The target was a phosphoenolpyruvate protein kinase from a Gammaproteobacteria bacterium, possibly a single domain of it, and the binder was an antibody Fv.

Target sequence: MNHYLKRWQYLEIACRPQVWRRAIKTALLVGTLLMLINQGDLLMRMQLDRKTVLKIILTYLVPYLVSTTSSVAAIVEHERLAD

Starting Fv: VH: QVQLQQSGADLVRPGASVKLSCTASGFTITDHYTHWVKQRPEQGLEWIGRIDAKDGETKYAPKFQDKATLTADTSSNTAYLQLSSLTSEDTAVYYCGRLTEHSSWGQGTTLTVSS VL: DIVMTQSQKLMSTSVGDRVSITCKASQIVEVFVAWYQQKPGQSPKPLIYLASFRHTGVPDRFTGSGSGTDFTLTINNVQSDDLADYFCLQYYELPFTFGAGTKLELK

Co-folded model of the target and the binder:
């Protein structure tokens, strides 16, 4: 499926401004909505323990990584089709 | 070493047709698109089209749709550009090659269309 | 068709200088820009693809930057061997289109 993707090309593409800016925007939008849906009552009560903080971190990290991977795959596919 | 060897310079009369060749070594033409580019001193570089030698699928710039025909022969690892109904506007250097990540260009073929 | 505009047709420089050659697309092309160097009587030599990735054998003094519509090829510490024509190419959508070129010459 994505046999043309090289590890070092992934990192170089992932660090491009258009990729990480989109990933940050996606993480902030999706992560905040999911965090409020899932952890909103704990935030209102100021009941944050280590597990809840870790869940909140993952709630932002996962959309970031999904956005990054999707953007990298699209760029690699376009380059392959132009090559 | 990657190399694209293009056919030699050609002098042809208006109205004729010509077929330019581009033979690849160091890679297989079915693994990449072969692109063709026209260069004239005052007009710069113009993309003509590309061919996927795997299935013969082609794409052309609209300007060249009725002028150029791209073909490929996988057994000889060679791509071809055929130009029809030649006019003085077709006098140019023609390049073949790969354009982006694996970019490599042939040495160019000078075509002169003269009465 | 996407027009790639290189506003400066001729740039004069001195050895050791830093030169920036610009290319502006008439539409957003994301990162799908390549740069080529061409010397008289030679075919174009690839320099940059995906706006910023150097081709094999291209010196580190050549850097590409930009995304969207505005792209720059920067040559640090210009050498006499760098005197040539420089073209951008967009490959975001068909037909692929080249800039008209920027000639770099020595003062």

The site combined helical residues, including W8, Q9, E12, I13, Q18, I75, H78, E79 and A82, with loop residues such as Y4, R16 and the terminal D83. Below, H: and L: mark the antibody's heavy and light chains, target residues carry no prefix, and numbering is sequential along each chain. All structures and outcomes were computed from predicted interfaces, not measured. Each variant was compared with the reference, the best design up to that point.

The edit L:F32S, in CDR-L1, was predicted to diminish binding. The phenylalanine had packed against I75 and H78, whereas the serine variant could not be placed with confidence. A small polar side chain probably could not cover that surface.

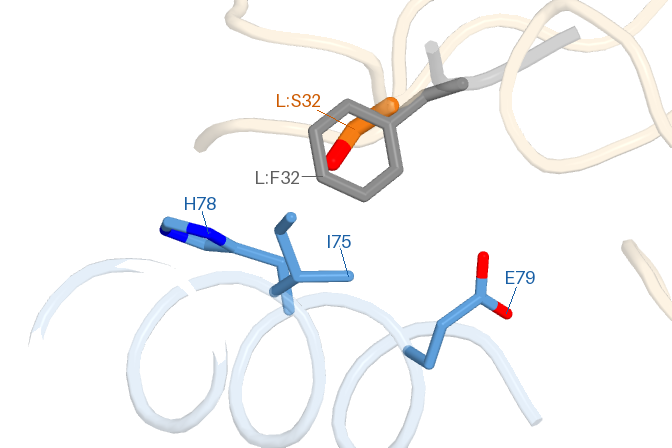
L:F32S is shown near I75, H78 and E79, with the old side chain in gray, the new one in orange and target residues in blue. Only one of the repeated predictions is pictured each time, with dashes for its possible hydrogen bonds; only those that persist from model to model count as bonds in the text.

In CDR-L2, L:L50P scored below the reference. Leucine had rested on I75 and E79 while its backbone hydrogen-bonded to R16. Proline left the binding geometry uncertain, perhaps because its ring constrained the loop.

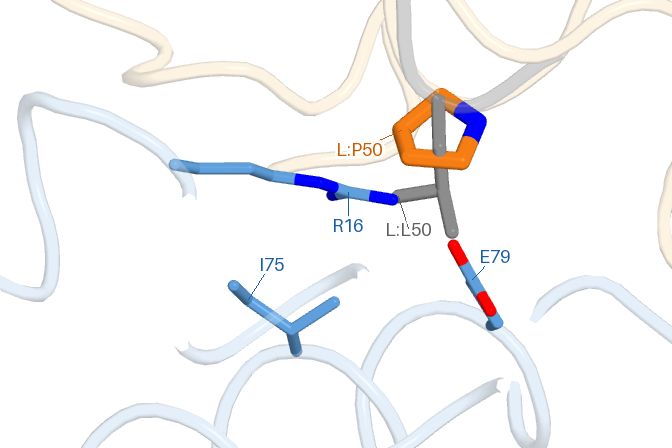
L:L50P is shown with R16, I75 and E79.

Two positions along, L:S52T made no appreciable difference to the score. Threonine preserved serine's hydrogen bond to R16 and added one to E12, but the extra bond brought no evident advantage, and serine stayed.

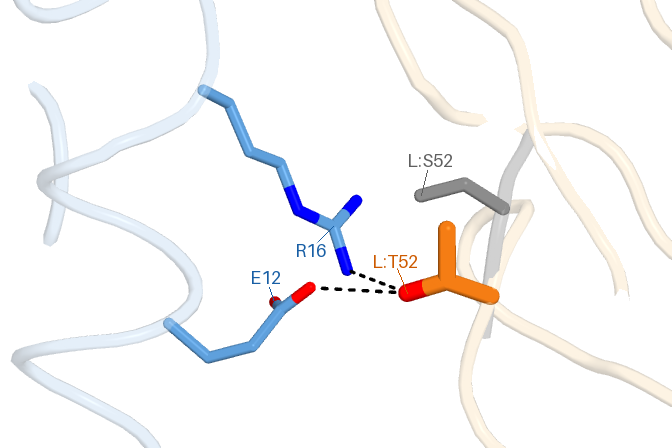
L:S52T is shown beside E12 and R16.

The calculation disfavored L:L50F. No reliable pose emerged to show what replaced leucine's contacts with R16, I75 and E79. The aromatic ring may have been too bulky for the space.

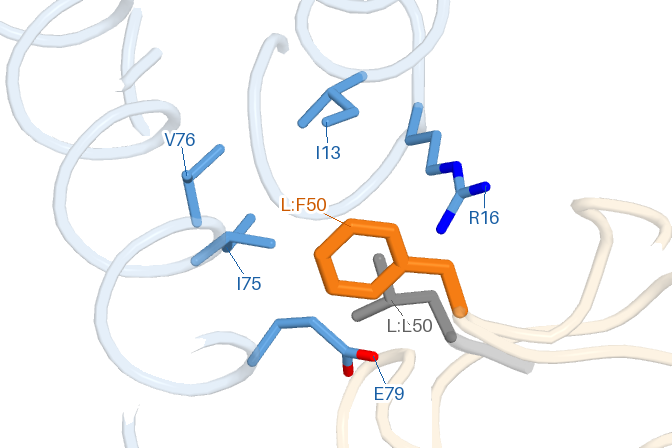
L:L50F is shown among I13, R16, I75, V76 and E79.

The predicted effect of L:L50V was neutral. Valine still packed on E79, although the I75 contact and the backbone bond to R16 disappeared. The position thus seemed to accept a compact, branched aliphatic side chain more readily than either ring. Leucine was retained.

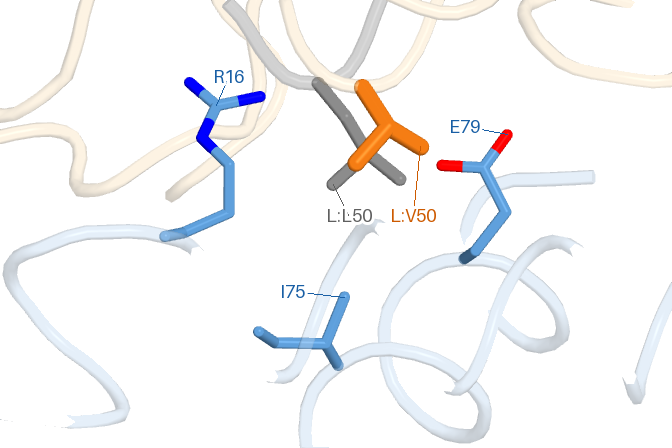
L:L50V is shown with R16, I75 and E79.

In CDR-H1, H:H35L scored below the reference. Histidine had hydrogen-bonded to the backbone of A82, which a leucine side chain cannot do. That loss may have mattered, but the modelled complex was too uncertain to tell.

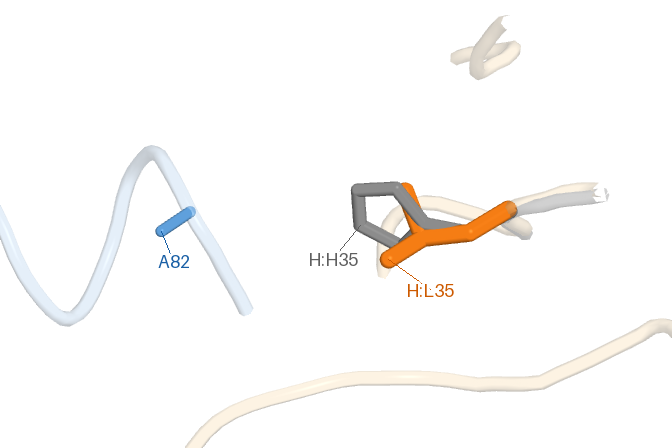
H:H35L is shown near A82, with the variant laid onto the earlier design's pose.

H:E101L, in CDR-H3, was predicted to boost binding, and this variant became the reference. The glutamate had packed on E79, placing its negative charge close to both E79 and D83. Leucine kept the backbone hydrogen bond to E79 and packed on Y4 instead. Elsewhere, L:F53 reached W8, while H:R50 lost its bond to the L81 backbone. Relief of charge repulsion, together with new nonpolar contact, was the likely benefit.

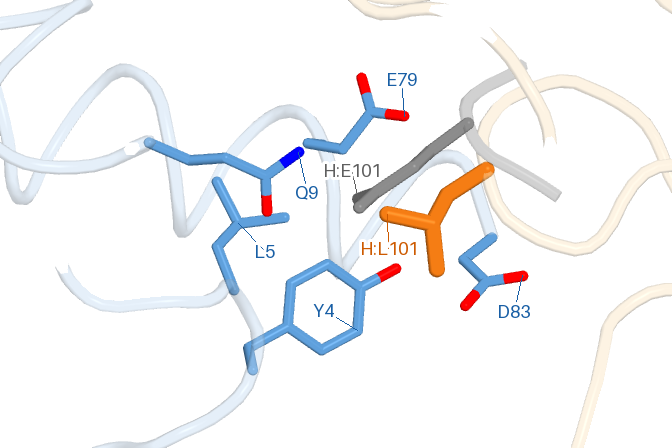
H:E101L is shown with Y4, L5, Q9, E79 and D83.

For L:F53V, in CDR-L2, the predicted effect was strongly negative. The phenylalanine had lain across W8, Q9, E12 and I13, and with valine no dependable pose was found. Hydrophobic character alone appeared insufficient without the ring's breadth.

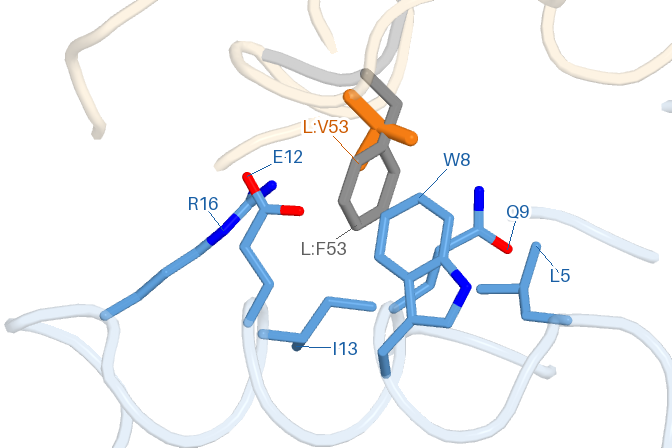
L:F53V is shown with L5, W8, Q9, E12, I13 and R16.

L:Y91L, in CDR-L3, scored far below the reference. Tyrosine had packed on E79 and A82 and hydrogen-bonded to E79, with its backbone bonded to H78. Leucine offered neither a ring nor a polar group, which may explain why the variant could not be confidently positioned.

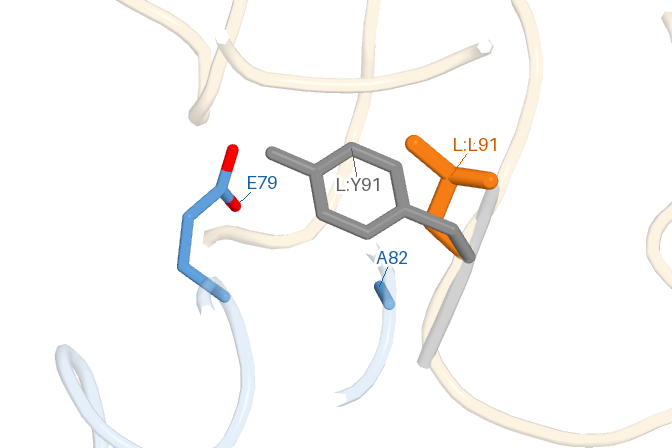
L:Y91L is shown near E79 and A82, with the variant laid onto the earlier design's pose.

The calculation favored H:L101I, which was carried forward. Isoleucine retained leucine's Y4 contact and backbone bond to E79, and also packed against E79 and D83. H:Y33 gained contact with A82, whereas L:Y91 lost it, and H:T100 lost its hydrogen bond to E79. Branching closer to the backbone may have fitted the site better, still without adding charge.

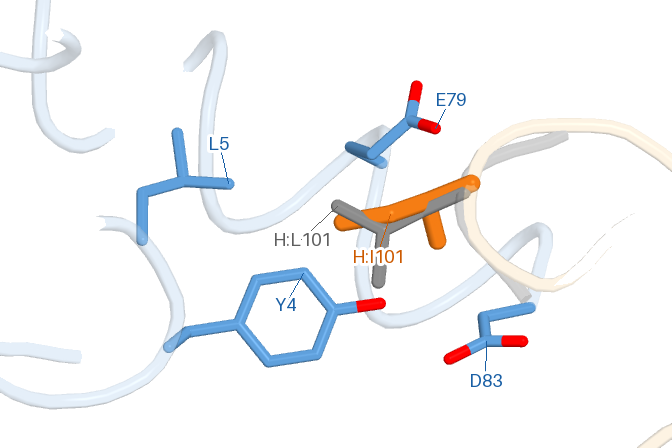
H:L101I is shown with Y4, L5, E79 and D83.

L:Y91H was predicted to diminish binding. Histidine kept tyrosine's packing and hydrogen bond at E79 and restored contacts with H78 and A82. H:H35 and H:R50 also regained their bonds to the target backbone, and H:Y33 shifted from A82 to L81. However, H:I101 lost its packing and backbone bond at E79. That loss may have outweighed the gains, though the contacts did not settle the matter.

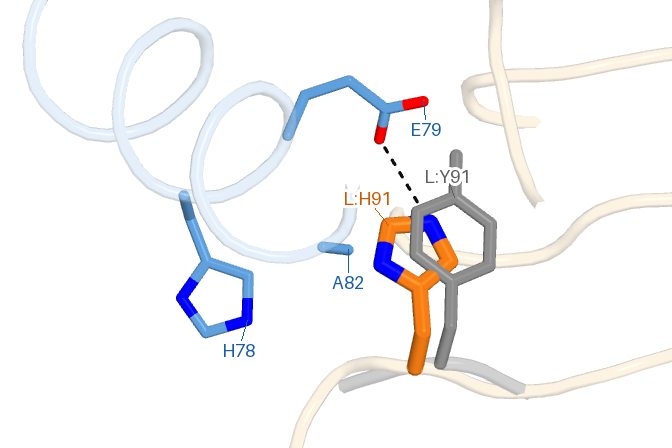
L:Y91H is shown with H78, E79 and A82.

In CDR-L2, the predicted effect of L:A51R was negative. Alanine had only grazed R16, whereas arginine brought a second positive charge close to it, and neighboring L:S52 lost a hydrogen bond to E12. Repulsion was a plausible cause, even though H:H35 and H:R50 again recovered their bonds.

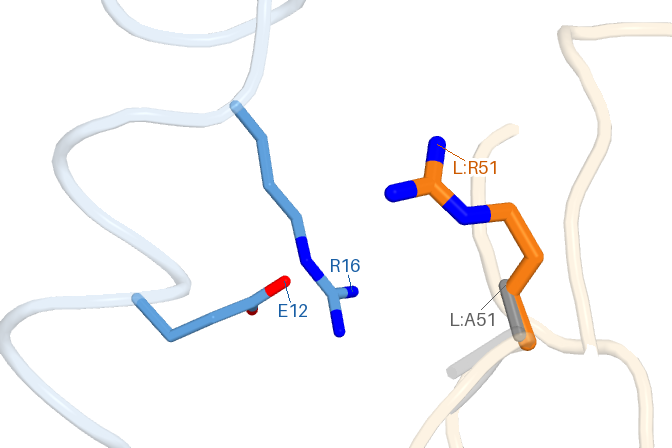
L:A51R is shown beside E12 and R16.

L:F53D was strongly disfavored by the calculation. Aspartate formed a salt bridge with R16 but gave up the ring's packing on W8, Q9, E12 and I13. L:V31 also lost contact with R16, and framework residue L:Y49 lost its hydrogen bond to Q9. The charge pair apparently could not replace broad contact with the helix.

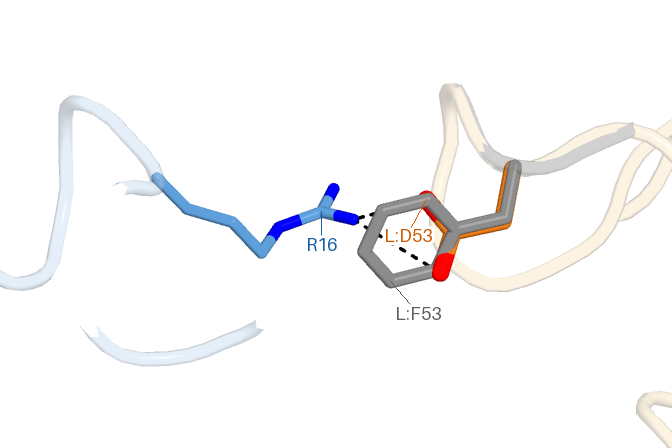
L:F53D is shown near R16, with the old binder laid onto the new pose.

L:S52A scored above the reference and replaced it. Serine had by then been hydrogen-bonding to both E12 and R16, which alanine hardly reached. Meanwhile, L:E30 gained packing and a hydrogen bond at Q18, and L:V31 lost its R16 contact. The local contacts did not explain the gain, which may have come from that adjustment in CDR-L1. As the threonine variant had hinted, hydrogen bonds from this position seemed to be worth little.

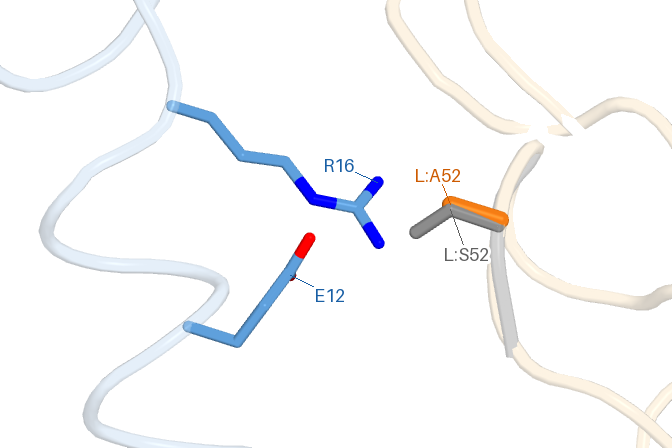
L:S52A is shown beside E12 and R16.

Repeated on this new reference, L:F53D was predicted to diminish binding sharply. Aspartate again traded the ring's packing for a salt bridge with R16, this time also sitting near the like charge of E12. The contacts between L:E30 and Q18 vanished, and renewed bonds from H:H35 and H:T100 did not compensate. As with valine, losing the aromatic surface was probably the main cost.

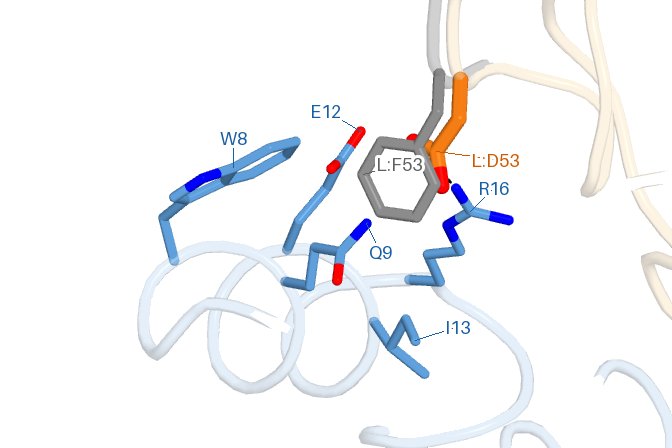
L:F53D is shown with W8, Q9, E12, I13 and R16.

The best design overall carried H:E101I, reached by way of leucine, and L:S52A. It scored far above the starting Fv, and its interface was predicted with moderate confidence.

Final Fv: VH: QVQLQQSGADLVRPGASVKLSCTASGFTITDHYTHWVKQRPEQGLEWIGRIDAKDGETKYAPKFQDKATLTADTSSNTAYLQLSSLTSEDTAVYYCGRLTIHSSWGQGTTLTVSS VL: DIVMTQSQKLMSTSVGDRVSITCKASQIVEVFVAWYQQKPGQSPKPLIYLAAFRHTGVPDRFTGSGSGTDFTLTINNVQSDDLADYFCLQYYELPFTFGAGTKLELK

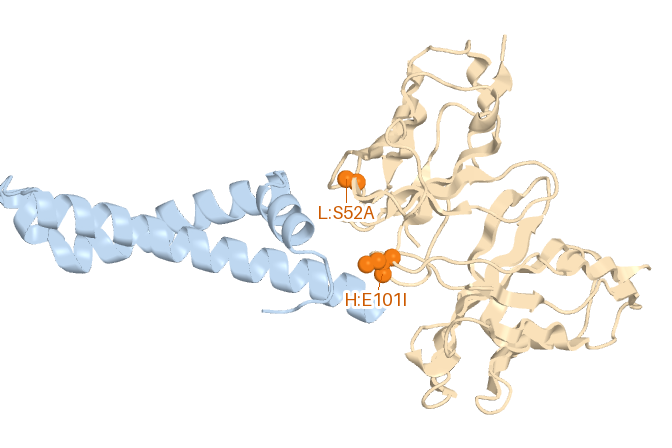
The whole final complex is shown with the target in pale blue, the binder in pale orange and side chains that differ from the start as orange spheres.

For this target, the predictions favored aromatic side chains at the main light-chain contacts: phenylalanine at L:53 across W8, Q9, E12 and I13, phenylalanine at L:32 against I75 and H78, and tyrosine at L:91 to pack on and hydrogen-bond with E79. At H:101, between Y4 and the acidic E79 and D83, they favored an uncharged aliphatic residue, with isoleucine the best of those tried. H:H32, H:Y33 and H:H102 held D83 in the model, although none was varied. CDR-L2 was best served by leucine or valine at L:50 and alanine at L:51 and L:52, and histidine was preferred to leucine at H:35. The calculations argued against like charges beside E79, D83 or R16, against proline or phenylalanine at L:50, and against trading broad aromatic packing for a smaller side chain, even one that offered a salt bridge.